The target was DinI from Pasteurellaceae, a small protein of a family associated with the bacterial response to DNA damage. The site spanned a helical face bearing both charged and nonpolar side chains, together with neighbouring strands and loops. The binder was a nanobody (VHH) of 123 residues.

Target sequence, which may represent a single domain: MTATIDIRIANMQKMEENKFARMMEIVEQRVGEEFPQTIVRVRKSSSISDINVFGLGKEGKKTVAEFMESLFEEGSAFDELNDEYY

Starting nanobody sequence: DVQLVESGGGLVQAGGSLRLSCAASGFDIDLYYMYWGRQAPGKGREWVSGISAVSRTTYYASSVKGRFTISRDNAKNTLYLQMNNLKPEDTALYYCATISIFYRYSGGVADYWGQGTQVTVSS

Predicted starting complex, target first:
Amino acid sequence: MTATIDIRIANMQKMEENKFARMMEIVEQRVGEEFPQTIVRVRKSSSISDINVFGLGKEGKKTVAEFMESLFEEGSAFDELNDEYY
Amino acid sequence: DVQLVESGGGLVQAGGSLRLSCAASGFDIDLYYMYWGRQAPGKGREWVSGISAVSRTTYYASSVKGRFTISRDNAKNTLYLQMNNLKPEDTALYYCATISIFYRYSGGVADYWGQGTQVTVSS
Repeated sequence: MTATIDIRIANMQKMEENKFARMMEIVEQRVGEEFPQTIVRVRKSSSISDINVFGLGKEGKKTVAEFMESLFEEGSAFDELNDEYY
Repeated sequence: DVQLVESGGGLVQAGGSLRLSCAASGFDIDLYYMYWGRQAPGKGREWVSGISAVSRTTYYASSVKGRFTISRDNAKNTLYLQMNNLKPEDTALYYCATISIFYRYSGGVADYWGQGTQVTVSS
């Protein structure tokens, strides 16, 4: 059974739509690279951001969340998006 | 519905302690940085303490460092603030707030925040 990582991201802070779409593509790419042999989906959410993880064990959601937190804290994957919003 | 509800405020004498709670509903806090802020009457909002989503990294304003301890229990979907050695200057409305881990592009504005719980420290 192939593991899955389903990520939904809300554009609560009204990022420009092209930048938001590109940020989602980068997340999908980097999560797929970190968790090979998984099916990764990144989608816009109208309400809240969340992750659903299947097939990576009891700690799967925590492991993916830790990677995502580190990805955004370090931030260099997103340098092409020009402006630092934070 | 997304909601943050603070509790645990009240009247306490200087030198005393209080423990604040912030219960989240309608979402899981796993992808959110959380923090406590406060606002005294007639003053602007002051950031007090923050905590990372999963890595257990904690941050404190210099005015509260060594006296306050932030913590979270993701299984209970709850953020806490233990406040010790309280001073009259700590009197304020205390509120919790969230910023998703995607905050790099949010400009520092909280995604959600609660209504607050009043803390009053008498001398």

All structures and outcomes described here were computed, and none was measured. Residues are numbered sequentially along each chain, without an antibody numbering scheme. Each mutant was made from, and compared with, the best design up to that point, called the reference.

In the starting model, the nanobody's CDR1 lay against target residues I48 to I51 and K61, and CDR2 met the target helix at A65, E66 and E69. CDR3 covered a nonpolar patch of the target that included I9, M68, F72 and F78, and also reached the loop carrying M12, Q13 and M15.

The first mutant combined Y33P in CDR1 with I101V in CDR3 and was predicted to bind worse than the start. Y33 had rested on target E69 and hydrogen-bonded to E73, while I101 had touched target M68 and E69. The mutant could not be placed reliably, so its contacts were unknown. Proline lacks the tyrosine hydroxyl and valine is shorter than isoleucine, and either swap could have contributed.

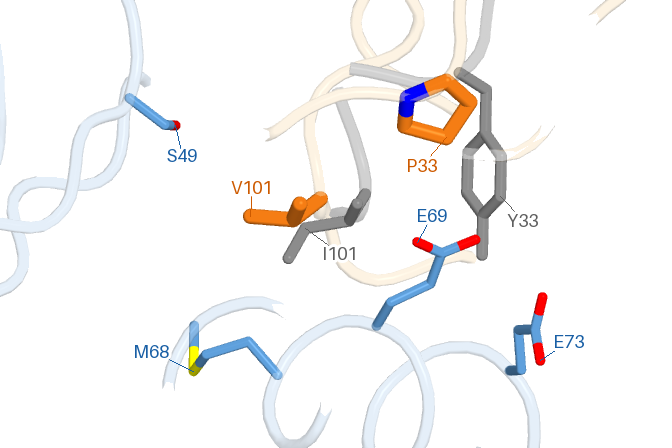
The Y33P and I101V swaps near target S49, M68, E69 and E73, with old side chains in gray, new ones in orange and target residues in blue. In every panel, a dashed line is a polar contact in that particular model; the description keeps to bonds found in a majority of the models.

S106D, in CDR3, left predicted binding about the same and was not kept. The serine had touched target Q13, whereas the aspartate found no lasting partner. The salt bridge from binder D28 to target K61 also disappeared, along with the packing of binder D30 on K61 and a backbone hydrogen bond from binder V109 to Q13, suggesting that these contacts were not decisive.

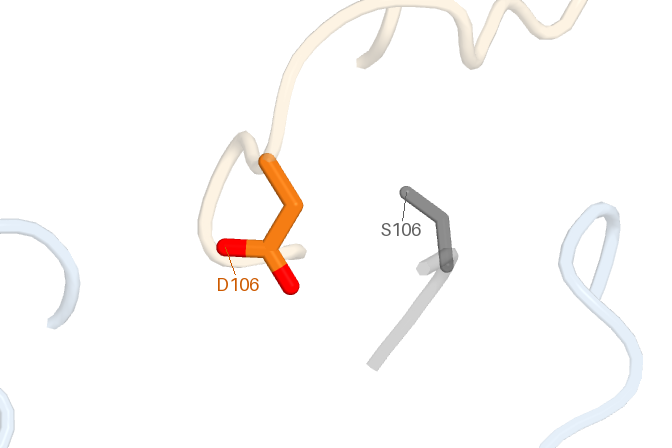
The S106D swap, with the old binder superimposed on the new pose and no target residue near enough to be drawn.

Pairing A53Y in CDR2 with Y112I in CDR3 gave a mutant predicted to bind worse. The backbone of A53 had hydrogen-bonded to target E69, and Y112 had leaned on target M12 while bonding to the backbone of S47. No dependable model of the new complex emerged. Crowding by the tyrosine at position 53 was plausible, but the two swaps could not be separated.

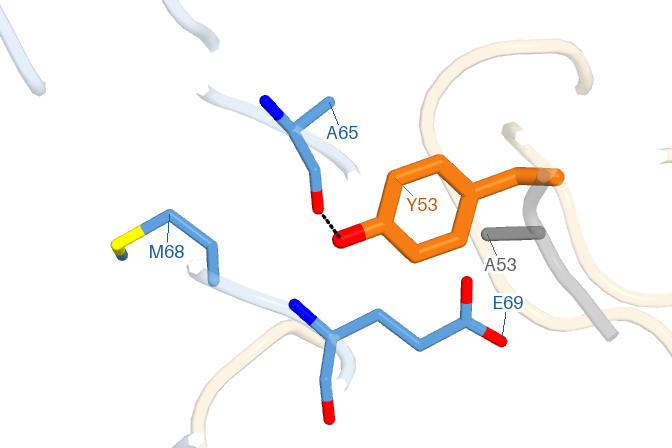
The A53Y swap beside target A65, M68 and E69.

The CDR2 mutant V54T was predicted to bind better and became the reference. Like valine, threonine sat against target A65, E66 and E69 and made a backbone hydrogen bond to E69, but its hydroxyl also bonded to that glutamate. Adding a polar group within nearly the same shape probably explained the gain. It came despite the loss of contacts from binder S55 and I101 to target E69, and from binder V109 to target Q13.

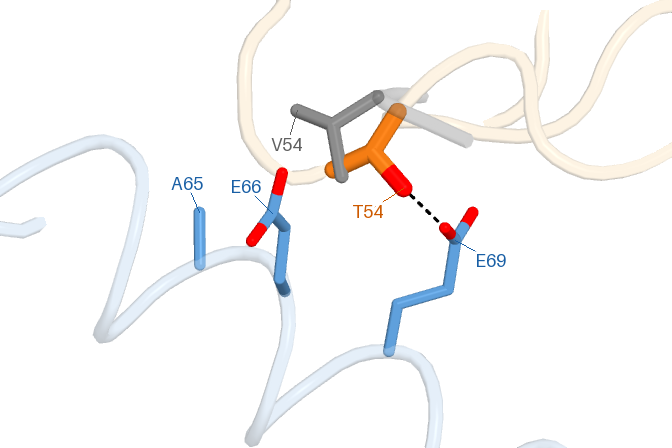
The V54T swap with target A65, E66 and E69.

With F102H in CDR3, the nanobody was predicted to bind far worse. The phenylalanine had nestled among target I9, S49, M68 and F72, and the histidine mutant had no convincing placement. Histidine is also aromatic, but its ring nitrogens need hydrogen-bond partners that this largely nonpolar pocket probably could not supply.

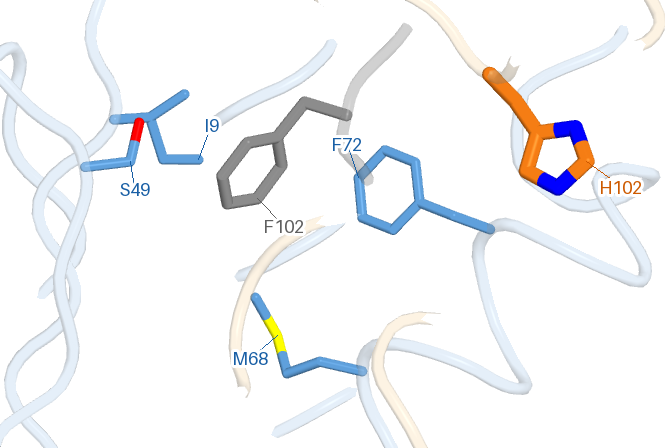
The F102H mutant overlaid on the earlier design's pose, with target I9, S49, M68 and F72.

A53R, in CDR2, was predicted to bind far worse than the reference. The alanine had fitted against target E69 and bonded to it through its backbone. Although an arginine beside a glutamate might be expected to form a salt bridge, the mutant's position on the target was left uncertain. The likeliest reading was that a long side chain had too little room so close to the helix.

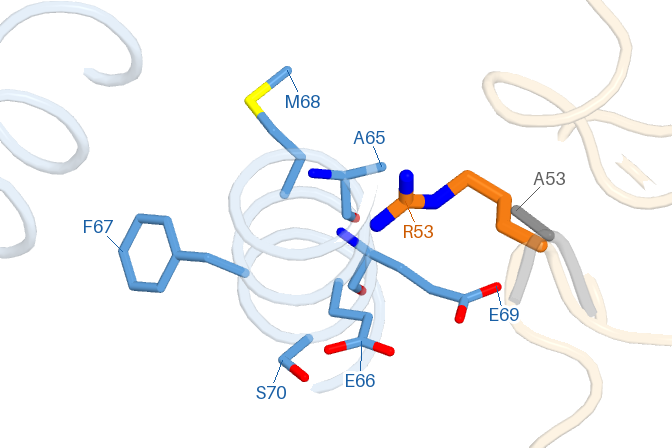
The A53R mutant overlaid on the earlier design's pose, with target residues A65 to S70.

Swapping the adjacent CDR2 residue, S52N, made predicted binding worse. The serine had only grazed target E69 and E73, and the mutant yielded no trustworthy complex. The contacts therefore did not explain the result, although the larger amide may have been hard to accommodate.

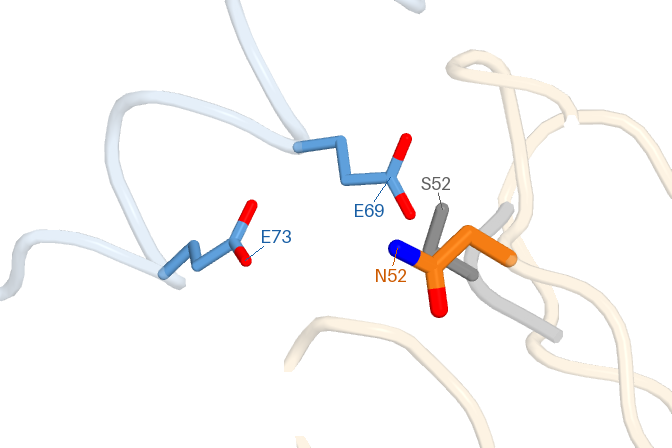
The S52N swap near target E69 and E73.

On its own, the CDR3 swap I101V was predicted to bind worse. The isoleucine had lain against target M68, and with valine the binding arrangement could not be established. The two residues differ by just one methylene group, which suggested that the reach of this nonpolar side chain mattered. It may also have accounted for part of the first mutant's decline.

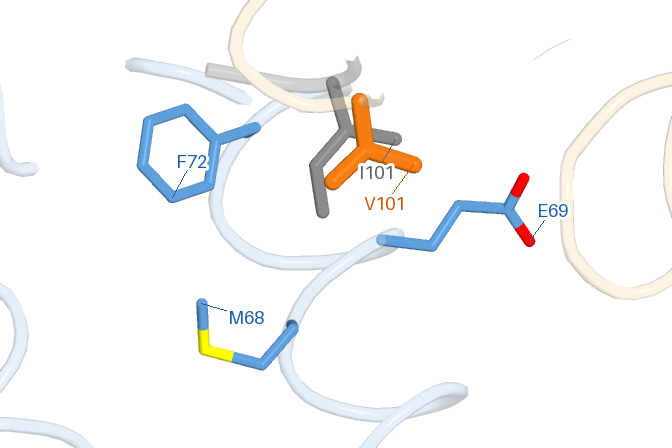
The I101V swap with target M68, E69 and F72.

A mutant carrying D30I in CDR1 and A53P in CDR2 was predicted to bind better, and both swaps joined V54T in the reference. D30 had formed a salt bridge with target K61, whereas I30 packed against K61 and A65, presumably using the hydrocarbon part of the lysine. P53 stayed against target E69 but, having no backbone NH, gave up the hydrogen bond, while binder S52 gained one to E69. Added nonpolar packing and a stiffer CDR2 were both plausible causes, and neither swap could be credited alone.

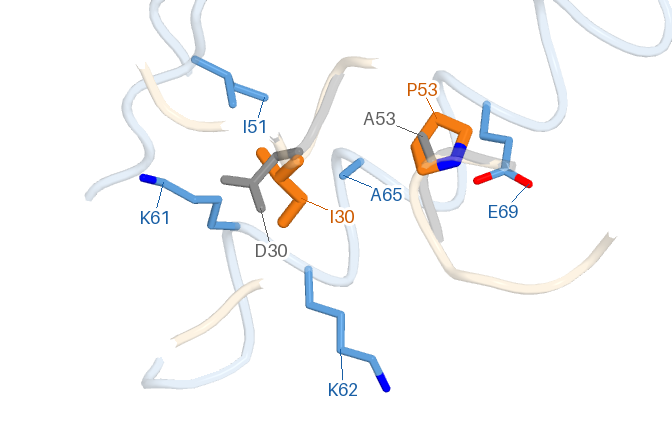
The D30I and A53P swaps with target I51, K61, K62, A65 and E69.

Predicted binding was essentially unchanged by S106F in CDR3, so the serine stayed. It had only skimmed target Q13, whereas phenylalanine reached target M15, K19 and L81, and binder Y105 gained packing and a hydrogen bond at target G75. The contacts did not reveal why this broader interface brought no benefit.

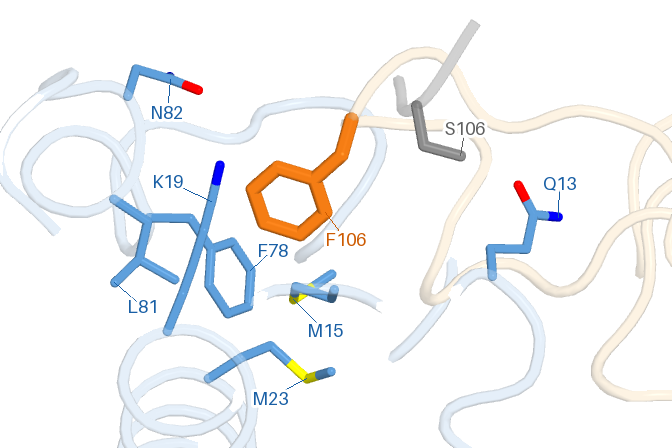
The S106F swap among target residues including Q13, M15, K19 and L81.

The CDR3 mutant V109A was predicted to bind about as well as the reference and was set aside. Valine and alanine each made only glancing contact with target Q13, consistent with a peripheral side chain that contributed little.

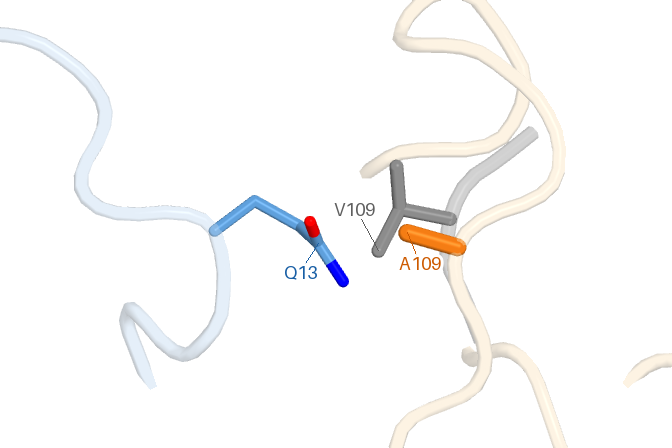
The V109A swap beside target Q13.

Together, Y33D in CDR1 and D111T in CDR3 worsened predicted binding. Y33 had hydrogen-bonded to target E73, and D111 had touched target M12 and bonded to Q13. Neither replacement held a stable contact, and a salt bridge between binder R56 and target E69 was also lost. An aspartate at position 33 may have been repelled by the nearby target glutamates, but the share of each swap remained unknown.

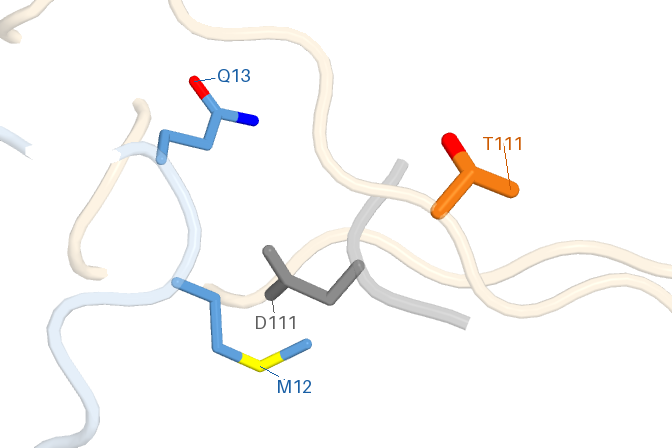
The D111T swap with target M12 and Q13.

The nanobody bearing P53K in CDR2 was predicted to bind far worse. Proline had rested on target E69, and the lysine mutant could not be positioned with any certainty. As with arginine, a complementary charge did not help, which supported the inference that this position needed a compact residue.

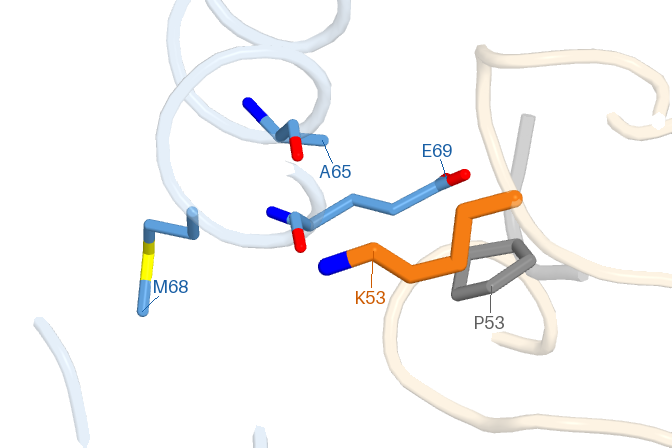
The P53K mutant overlaid on the earlier design's pose, with target A65, M68 and E69.

Y112M, in CDR3, made no appreciable difference to predicted binding and was not carried forward. The tyrosine had bonded to the backbone of target S47 and touched I48, while methionine had no persistent contact. Elsewhere, binder L31 gained contact with target M68, and binder R56 lost its salt bridge to target E69. The tyrosine's interactions thus appeared dispensable or readily offset.

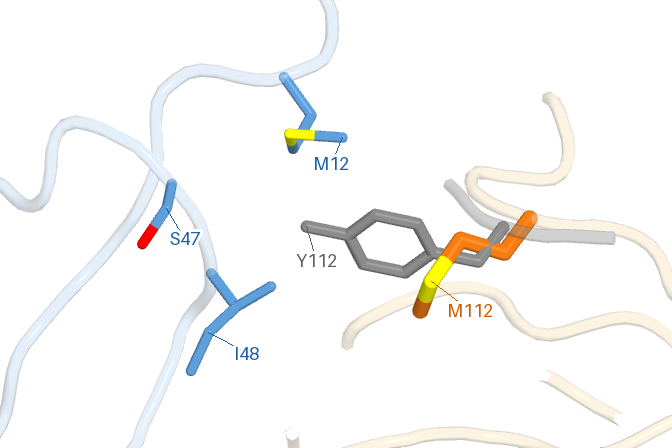
The Y112M swap near target M12, S47 and I48.

The CDR3 swap F102L produced a mutant predicted to bind worse. Leucine kept the contacts with target I9 and F72 and reached M23, but lost those with S49 and M68. Binder I101 also came away from target M68. The penalty was milder than with histidine, suggesting that nonpolar character partly satisfied the pocket but that the phenyl ring filled it better.

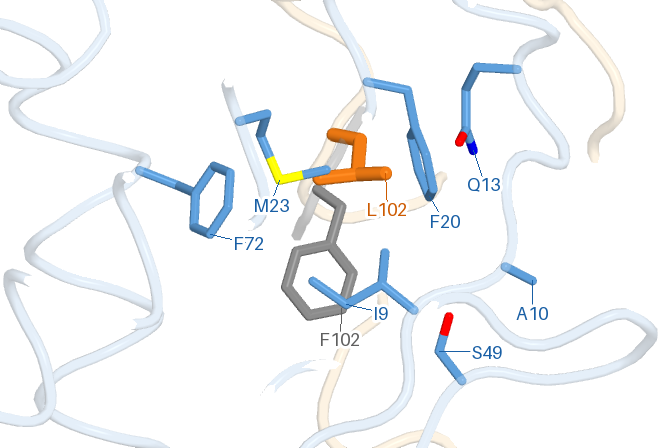
The F102L swap among target residues including I9, M23, S49 and F72.

With Y103D in CDR3, the nanobody was predicted to bind better, and this mutant became the reference. The tyrosine had lain on target M15, whereas the aspartate settled against Q13, and binder R104 gained a hydrogen bond to the backbone of target F72. A short polar residue may have suited this target loop and let CDR3 sit more favorably, though the contacts did not establish the cause.

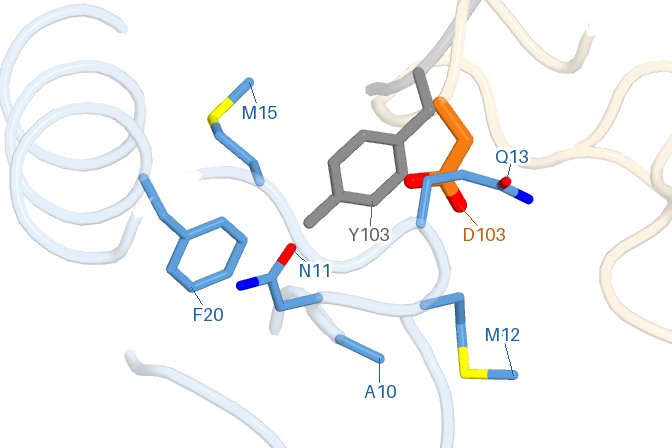
The Y103D swap near target residues including M12, Q13 and M15.

F27V, in CDR1, was predicted to bind better and was kept. Both side chains touched target I48, so the differences lay elsewhere. Binder L31 gained contact with target A65, and binder D103 packed against target M12 and bonded to its backbone. Hydrogen bonds from binder R104 to target F72 and from binder V109 to target Q13 were lost. The smaller residue may have allowed a modest reseating of the nanobody.

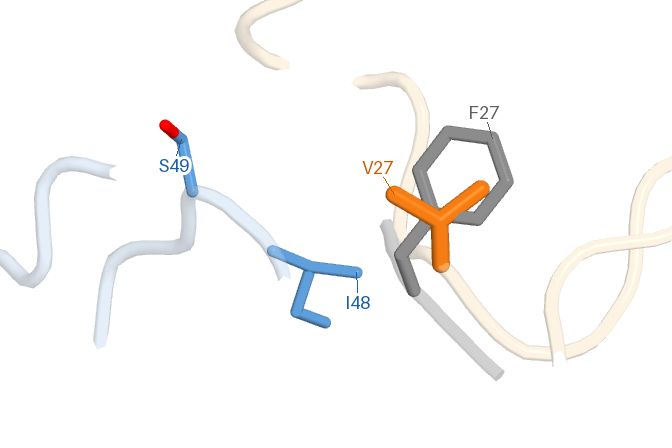
The F27V swap with target I48 and S49.

The best design overall carried F27V, D30I, A53P, V54T and Y103D, and was predicted to bind far better than the start, with a confidently modelled interface.

Final nanobody sequence: DVQLVESGGGLVQAGGSLRLSCAASGVDIILYYMYWGRQAPGKGREWVSGISPTSRTTYYASSVKGRFTISRDNAKNTLYLQMNNLKPEDTALYYCATISIFDRYSGGVADYWGQGTQVTVSS

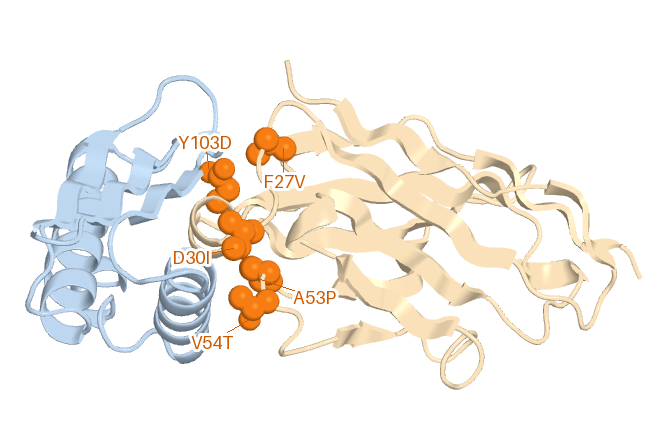
The whole final complex, with the target in pale blue, the binder in pale orange and side chains that differ from the start as orange spheres.

Taken together, the predictions favored a nonpolar CDR3 core, with phenylalanine at binder position 102 among target I9, M23, M68 and F72, and isoleucine at 101 against M68 and F72. Binder Y105 extended this core to target M15, F78 and L81, although it was never varied. Along the acidic side of the target helix, they favored compact binder residues and hydroxyl donors: S52 and T54 bonded to target E69 on either side of P53. Binder Y33 bonded to target E73 and binder D111 to target Q13, but neither was changed alone. Toward the edges, the preferred binder residues were valine at 27 against target I48, aspartate at 103 against target M12 and Q13, and, when introduced with P53, isoleucine at 30 against target K61 and A65.

The predictions disfavored long side chains at binder position 53, even positively charged ones, as well as asparagine at 52, a shorter residue at 101, and a polar or smaller residue at 102. Positions 106, 109 and 112 tolerated the single swaps tried but gained nothing from them, even where contacts were added.